A phenylalanine on one of the target's helices is the landmark of this site, and in the starting design, side chains from both the sheet and the helix of a 68-residue minibinder gathered around it. The target is the hydrogenase 2 maturation protease from Kiritimatiellales, or possibly one domain of it.

Target sequence: MIAEQRKRIAVVGMGNLLMSDDGVGVHVLHELQKRGLKGVELIDAGTAVIHTADCLRGADHIVVVDAFKAGRKPGTVYLISGDDIFENDYTLSVHSLGLKTALRFLEPGEDMMDWTLVGVEPATLEHGMELSDAVREAVEGAVRTVENLIEEWQA

Starting binder: MDEFRVRYRLRLSDGREADAELVIEKVPDGWTMAHKNLDKGSQPKAPITEEEAIEIAAFVRAAMEARR

Predicted complex (target, then binder):
């Protein structure tokens, strides 16, 4: 049986820590690592998207955390399903687009893998090793959003 | 490689099916990638590096060959 006893949940933090708010997904992942979560794979992908994708084979639920520019104020936290990403003209980061591509082809067949994007609106994507104030303040909200998804799947 | 195209069928979580095409192509200022929903509008093109284009195309090519 495929999902006989326990769901396999993975959280992937993506982005470049050297490009200011583009690193927000990795910052959120690092905060999640401090929380002592049980039954969840926490994956620091950084910019190594294709190598990360292969680790996700057979996952039941995937959460991707990344910068996501959709025109709201910096620090806005988005929750977007894989279906919505496929059906809408969202502008994904190169990291998220690469992972979307990999997830489509990772498993045989036509069914979309169950993935969700937790996106954070960036203020700046210039070179820099620190999050902007607005995005830094959003990290806890993004962490809670991820935690809520995990709690629902483990219930 | 100047271009990589793969048509695929996708079943959404609500059971709907869509035909799409992955397009990775060289353009004057580098490379772009898009997933075109052939039943609806296309997704926007995103700029990618040459290394990303090669890596992603190789991944998809290998995955499709393994399905034979």
């Amino acid at each position: 049986m495929i999902a006989e006893q326990r769901k396999r949940i993975a959280v992937v933090g993506m982005g470049n820590l050297l490009m200011s708010d583009d690193g927000v997904g990795v910052h959120v992942l690092h905060e999640l690592q401090k929380r002592g979560l049980k039954g969840v794979e926490l994956i620091d992908a950084g910019t190594a998207v294709i190598h990360t994708a292969d680790c996700l084979r057979g996952a039941d639920h995937i959460v991707v955390v990344d910068a996501f520019k959709a025109g709201r104020k910096p620090g806005t936290v988005y929750l977007i399903s894989g279906d919505d990403i496929f059906e809408n003209d969202y502008t994904l980061s190169v990291h998220s687009l690469g992972l979307k591509t990999a997830l489509r082809f990772l498993e045989p067949g036509e069914d979309m893998m169950d993935w969700t994007l937790v996106g954070v609106e960036p203020a700046t994507l210039e070179h820099g090793m620190e999050l902007s104030d607005a995005v830094r303040e959003a990290v806890e909200g993004a962490v809670r959003t991820v935690e809520n998804l995990i709690e629902e799947w483990q219930a | 490689m100047d271009e990589f195209r793969v048509r695929y069928r996708l079943r959404l979580s609500d059971g709907r099916e869509a035909d799409a095409e992955l397009v990775i192509e060289k353009v004057p200022d580098g490379w772009t990638m898009a997933h075109k929903n052939l039943d609806k509008g296309s997704q926007p093109k995103a700029p990618i590096t040459e290394e990303e284009a090669i890596e992603i195309a190789a991944f998809v090519r290998a995955a499709m060959e393994a399905r034979r």

That landmark is the target's Phe105, which sits near Ile50 and Thr101, while a second phenylalanine, Phe86, lies between the acidic Asp83 and Glu87. A script chose the swaps, always in the binder, and each design was built on the current lead and compared with it. Every structure and effect here was computed, and none has been confirmed by experiment.

Consider first His35→Leu with Phe59→Trp, which worsened predicted binding. In the binder's third strand, His35 had touched the target's Lys100 and hydrogen-bonded to Thr101, while Phe59, in the helix, had rested against the target's Ile50, Ala102 and Leu106. Leucine cannot make that hydrogen bond, and tryptophan needs more room. The new complex could not be placed reliably, though, so either explanation is a guess. The starting design remained the lead.

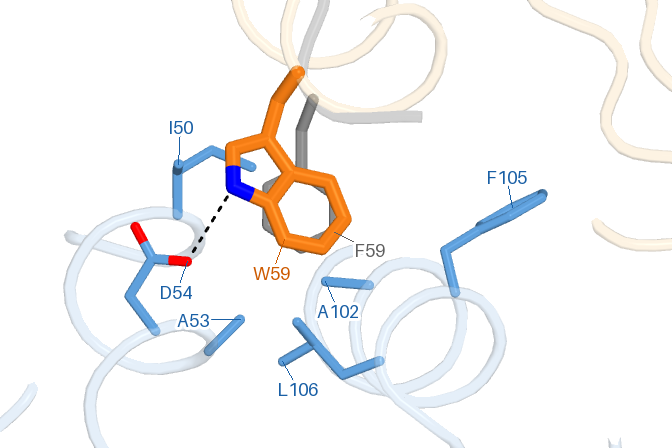
Phe59→Trp near the target's Ile50, Ala102 and Leu106, with the old side chain gray, the new one orange and target residues blue. In every panel, a dashed line is a polar contact in that particular model; the discussion ignores those that don't recur across predictions.

The modeled complex suggested that Ser13→Asn with Pro44→Ala tightened binding. In the loop after the first strand, Asn13 kept a backbone hydrogen bond to the target's Asp83 but traded serine's side-chain bond for packing. In the fourth strand, Ala44 gave up proline's contact with the target's Asp89 and only grazed its surroundings. Elsewhere, the binder's Leu22 reached Phe105 and its His35 reached Phe86 and Leu97. Neither swap can take the credit alone, and both were carried forward.

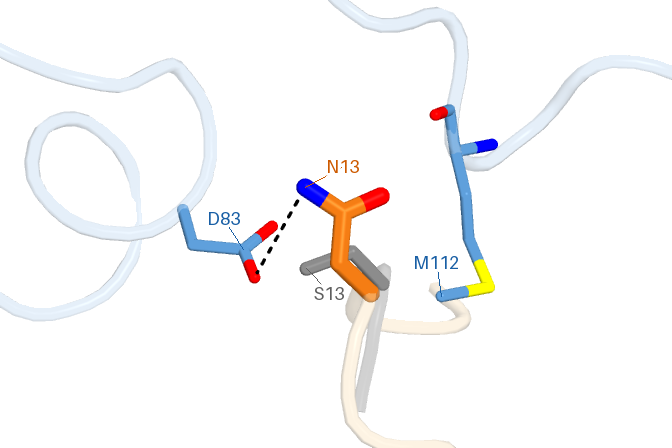
Ser13→Asn beside the target's Asp83 and Met112.

Next came Tyr8→Arg, and the predicted effect was strongly unfavorable. This first-strand tyrosine had lain against the target's Arg104 and Phe105. Arginine still touched Phe105 and hydrogen-bonded to the backbone of Arg104, but the binder's Leu22 lost Phe105. Probably a broad aromatic ring suits this spot better than a flexible, positive chain beside another arginine.

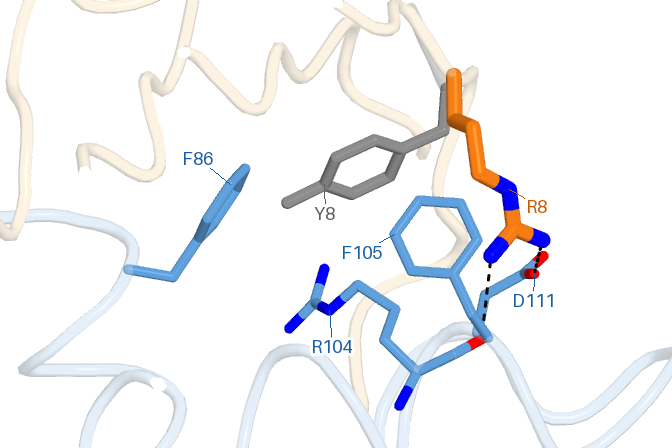
Tyr8→Arg with the target's Arg104 and Phe105.

Arg16→His was neutral for computed binding. The second-strand arginine had formed a salt bridge with the target's Glu87, which histidine hardly reached. That bridge may have been worth little, or new packing of the binder's Leu12, Ala18 and Ala20 on Phe86 may have compensated. The lead kept its arginine.

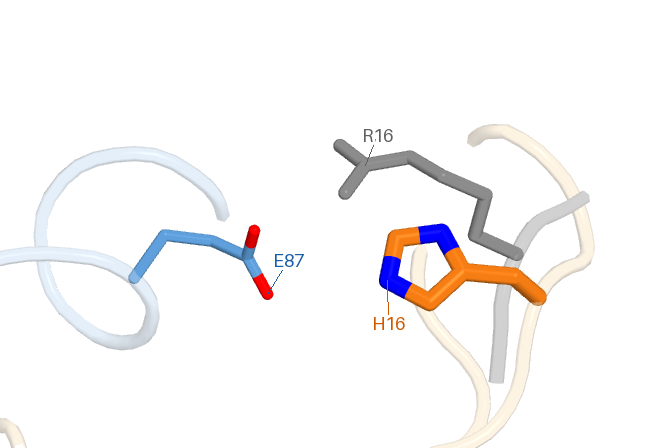
Arg16→His next to the target's Glu87.

Take Leu12→Thr with Glu55→Lys, which left predicted binding about where it was. At the end of the first strand, the shorter threonine held the target's Asp83 but let go of Glu87. In the helix, Glu55 had leaned on the target's Ile50, whereas lysine found no lasting partner. Both lost contacts looked dispensable, and the lead stood.

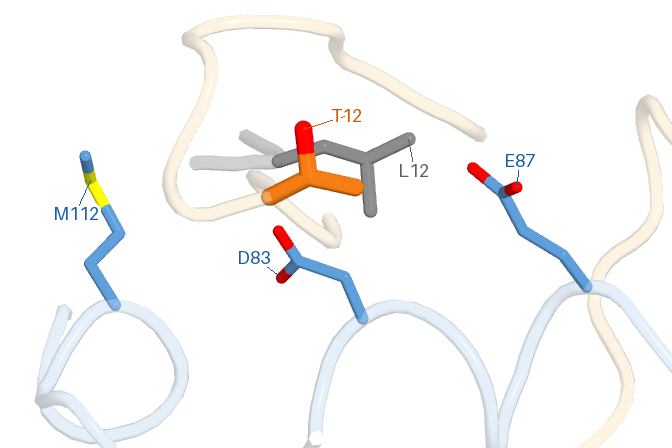
Leu12→Thr among the target's Asp83, Glu87 and Met112.

According to the model, Tyr8→His with Leu12→Phe loosened binding. His8 still touched the target's Arg104 and Phe105 and hydrogen-bonded to Arg104, and Phe12 added Phe86 to leucine's contacts. Yet the binder's Leu22 again came off Phe105, as it had with arginine at position 8. That makes the loss of tyrosine the likelier cause, though the pair was not separated.

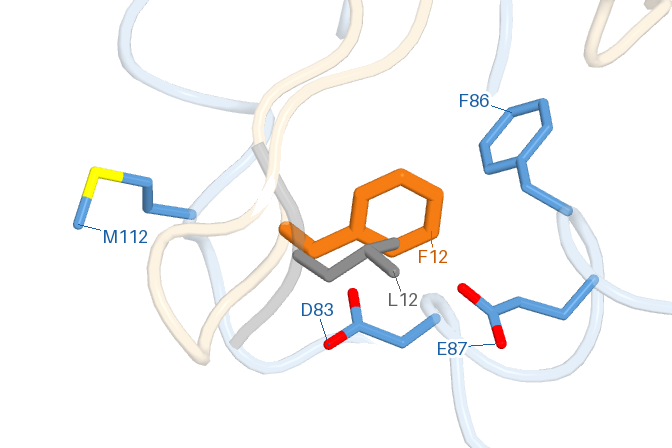
Leu12→Phe with the target's Asp83, Phe86 and Glu87.

For Val6→Ile with Asn37→Phe, the computed effect was neutral. Isoleucine, in the first strand, touched the target's Phe105 just as valine had. In the third strand, Asn37 had hydrogen-bonded to the backbone of the target's Phe86, and phenylalanine instead lay against Ile85 and Phe86. This looked like an even trade of polar for greasy contact, and neither swap was kept.

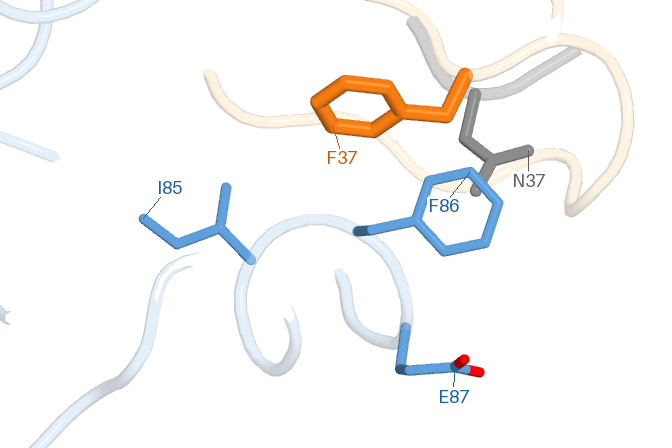
Asn37→Phe by the target's Ile85 and Phe86.

His35→Lys with Glu55→Gln was a large loss for predicted binding. Histidine had touched the target's Phe86, Leu97 and Thr101 and hydrogen-bonded to the threonine, while lysine retained only Leu97. Gln55 merely brushed the target's Ile50. Since that contact had vanished earlier without evident cost, suspicion falls on position 35, where a compact polar ring seems to fit better than a long charged chain.

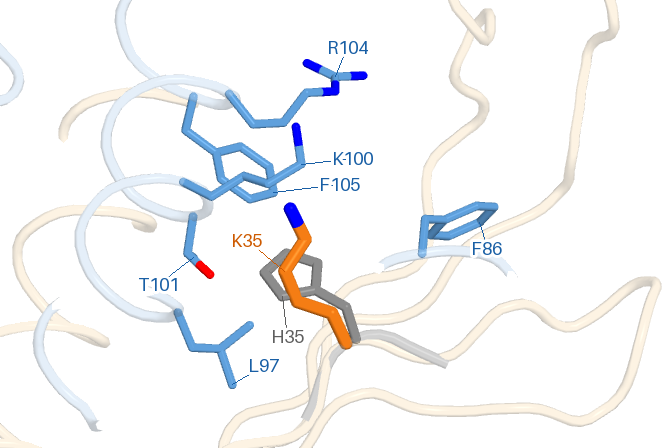
His35→Lys among the target's Phe86, Leu97 and Thr101.

Now consider Val6→Met with Ser42→Tyr, which made little difference to modeled binding. Methionine was another hydrophobic side chain able to touch the target's Phe105. In the fourth strand, Tyr42 gave up serine's hydrogen bond to the backbone of the target's Phe86 and lay along Glu87 and Asn88. The extra bulk brought no apparent benefit, so the lead was unchanged.

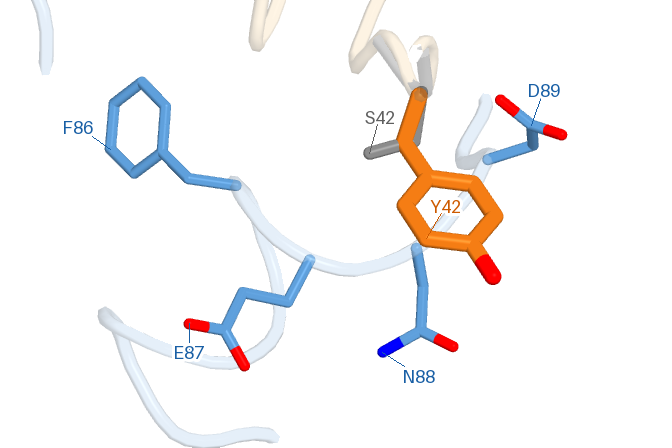
Ser42→Tyr alongside the target's Phe86, Glu87 and Asn88.

The prediction indicated that Leu12→Tyr did not appreciably change binding. Tyrosine preserved the contacts with the target's Asp83 and Glu87 and added a hydrogen bond to Glu87, which also gained a salt bridge from the binder's Lys40. Such bonds may barely repay the water they displace. Leucine stayed.

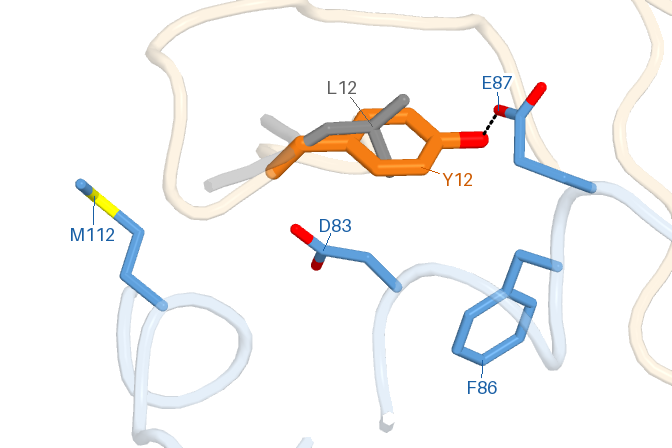
Leu12→Tyr near the target's Asp83 and Glu87.

With Gln43→Phe and Phe59→Ile, the expected effect on binding was unfavorable. Position 43, in the fourth strand, bonded to the target's Asp89 and Tyr90 through its backbone, and phenylalanine did likewise. Ile59 held the target's Ile50 and Leu106 but no longer reached Ala102, and the binder's Glu55 and Ala63 lost Ile50 and Phe105 respectively. The smaller residue at 59 plausibly underfilled this hydrophobic patch.

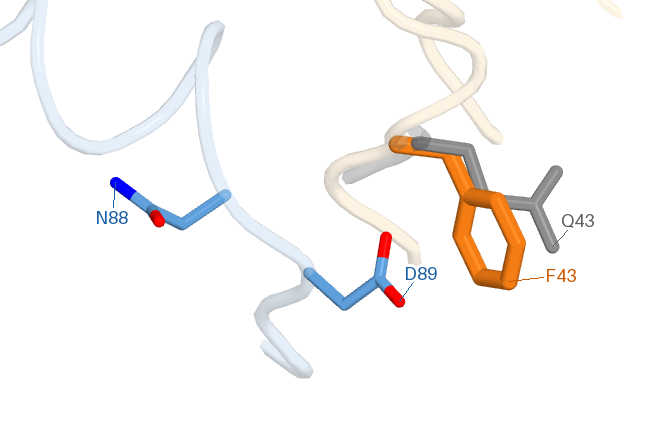
Gln43→Phe beside the target's Asn88 and Asp89.

Leu12→Arg came out neutral in the model and was not kept. Arg12 formed a salt bridge with the target's Glu87, as did the binder's Lys40, but Arg16 lost its own. The positive side chains seemed to be competing for one carboxylate.

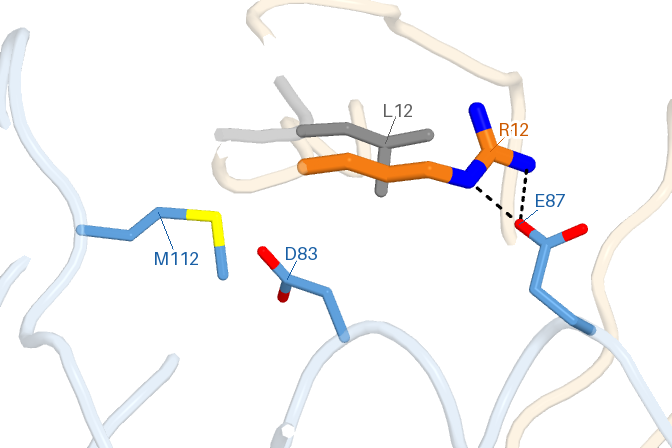
Leu12→Arg with the target's Asp83 and Glu87.

Look next at Ala18→Lys, which improved predicted binding. This second-strand alanine had no steady partner, whereas lysine lay against the target's Phe86, presumably using the hydrocarbon part of its chain. The first strand also regained contacts: the binder's Arg9 met Glu110, Leu10 met Met112, and Arg11 paired backbone to backbone with Glu110. Although the binder's His35, Asn37 and Ser42 lost contacts with Phe86, this became the current lead.

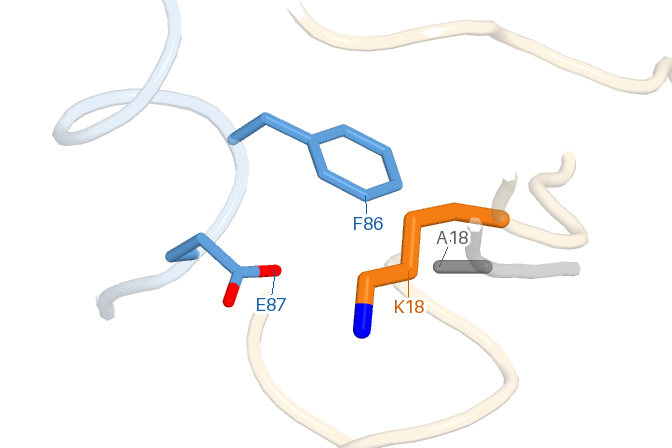
Ala18→Lys by the target's Phe86 and Glu87.

The modeled structure suggested that Arg11→Asn with Leu22→His weakened binding sharply. Arg11 had paired its backbone with the target's Glu110 and Met112 and formed a salt bridge with Asp111. Asparagine scarcely touched that loop, and the binder's Arg9 and Leu10 came away too. His22, in the second strand, kept leucine's contacts with the target's Thr101 and Phe105. The loosened strand is the visible damage, but a polar ring against Phe105 may also have hurt.

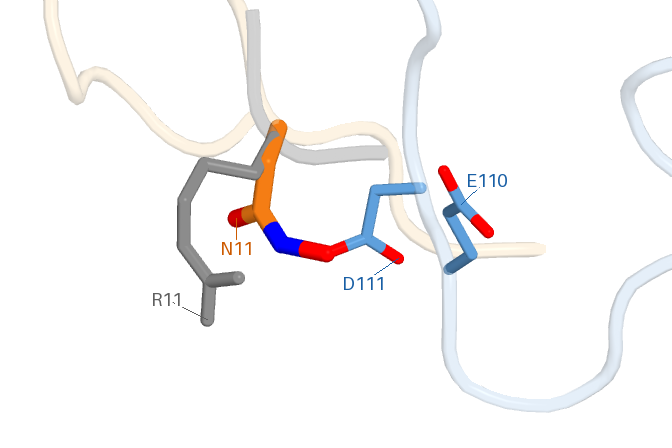
Arg11→Asn facing the target's Glu110 and Asp111.

Then came Ser42→Thr with Ile56→Tyr, and the computed effect was favorable. Threonine kept serine's hydrogen bond, by now to the backbone of the target's Glu87, and extended its packing from Asn88 to Asp89. In the helix, Ile56 had only skimmed the target's Val94 and Thr101, while tyrosine settled against Ile50 and Gly98. A glycine, having no side chain, plausibly leaves room for a ring. Both swaps entered the lead.

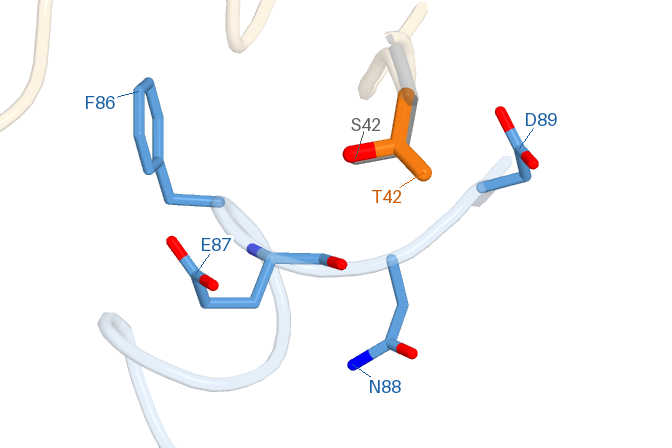
Ser42→Thr along the target's Glu87, Asn88 and Asp89.

Ala46→Phe was a heavy loss for modeled binding. Both residues, in the fourth strand, touched the target's Leu97. With the ring present, however, the binder's His35 lost Leu97, Ile48 lost Val94, and Gln43 lost its backbone bond to Asp89. The larger side chain apparently wedged its neighbors off the target.

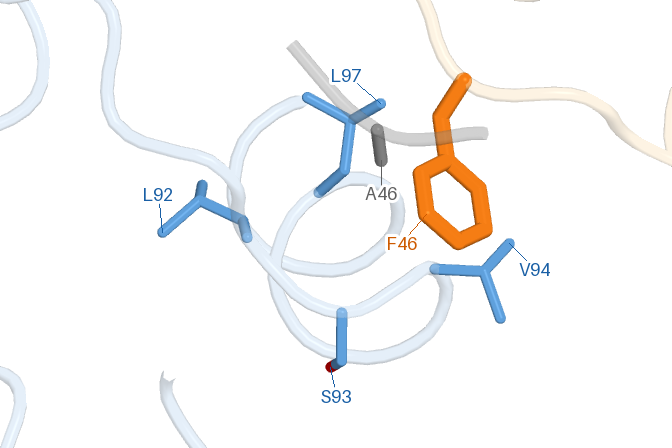
Ala46→Phe among the target's Leu92, Val94 and Leu97.

Consider Met64→Arg, which left expected binding essentially alone. Late in the helix, arginine touched the target's Phe105 as methionine had, suggesting that a long chain sufficed whatever its tip. Methionine was retained.

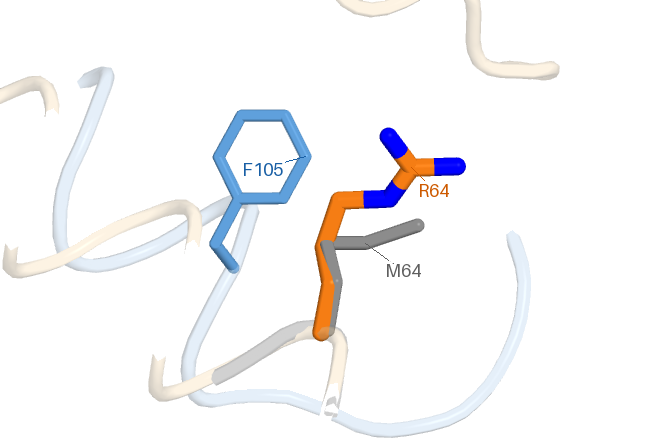
Met64→Arg next to the target's Phe105.

The model suggested that Asn13→Ser with Tyr56→Ile, restoring both starting residues, loosened binding. Serine kept the hydrogen bonds to the target's Asp83 but lost asparagine's contact with Asp114. Isoleucine gave up the target's Ile50 and Gly98, and the first strand lost contacts with Glu110 and Met112. This supported Asn13 and Tyr56 as a pair without dividing the credit.

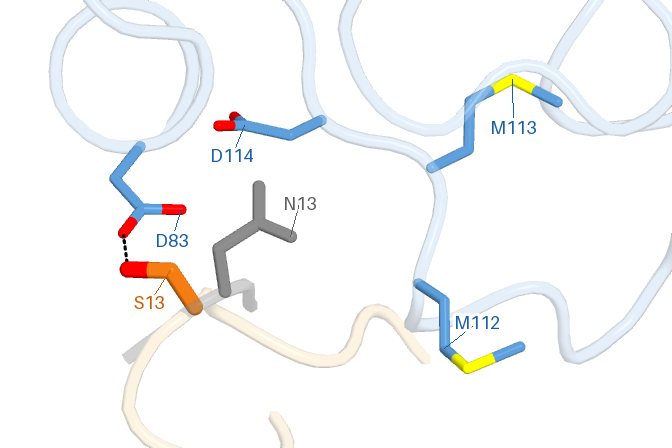
Asn13→Ser near the target's Asp83 and Asp114.

The best design overall therefore carried Ser13→Asn, Ala18→Lys, Ser42→Thr, Pro44→Ala and Ile56→Tyr. It was predicted to bind far better than the start, with a confidently modeled interface.

Final binder: MDEFRVRYRLRLNDGREKDAELVIEKVPDGWTMAHKNLDKGTQAKAPITEEEAIEYAAFVRAAMEARR

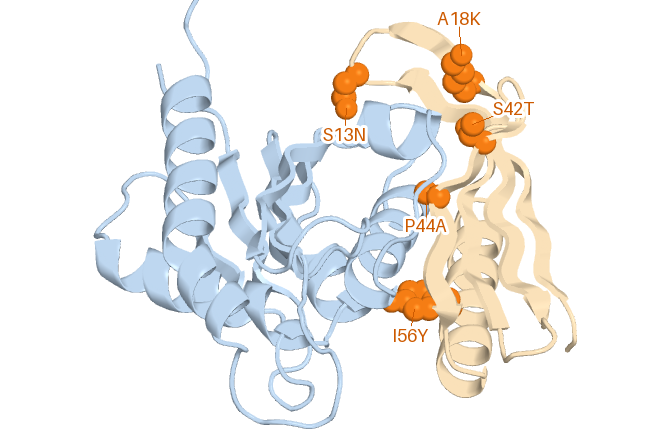
The final complex, with the target pale blue, the binder pale orange and side chains that differ from the start as orange spheres.

So what does this target want? The predictions favored a largely hydrophobic cover over its helical face: the binder's Tyr8 and Leu22 on Phe105, Phe59 against Ile50, Ala102 and Leu106, and Tyr56 over Ile50 and Gly98. They favored a compact hydrogen-bonding ring, His35, at the target's Thr101, a long chain at binder position 18 to reach Phe86, and a small residue at 46 against Leu97. At the edges, they favored backbone pairing with the target's loops, with the binder's Arg11 also bridging to Asp111, Asn13 meeting Asp83 and Asp114, and Thr42 bonding to the backbone of Glu87. Several of these preferences rest on paired swaps and are correspondingly less certain.

Binder positions 6, 12, 16 and 64 appeared tolerant, and extra polar bonds to the target's Glu87 earned nothing by themselves. The clearest things to avoid, by these predictions, were arginine at 8 and a bulky ring at 46, along with designs that replaced His35, resized Phe59 or pulled the first strand from the target's loop.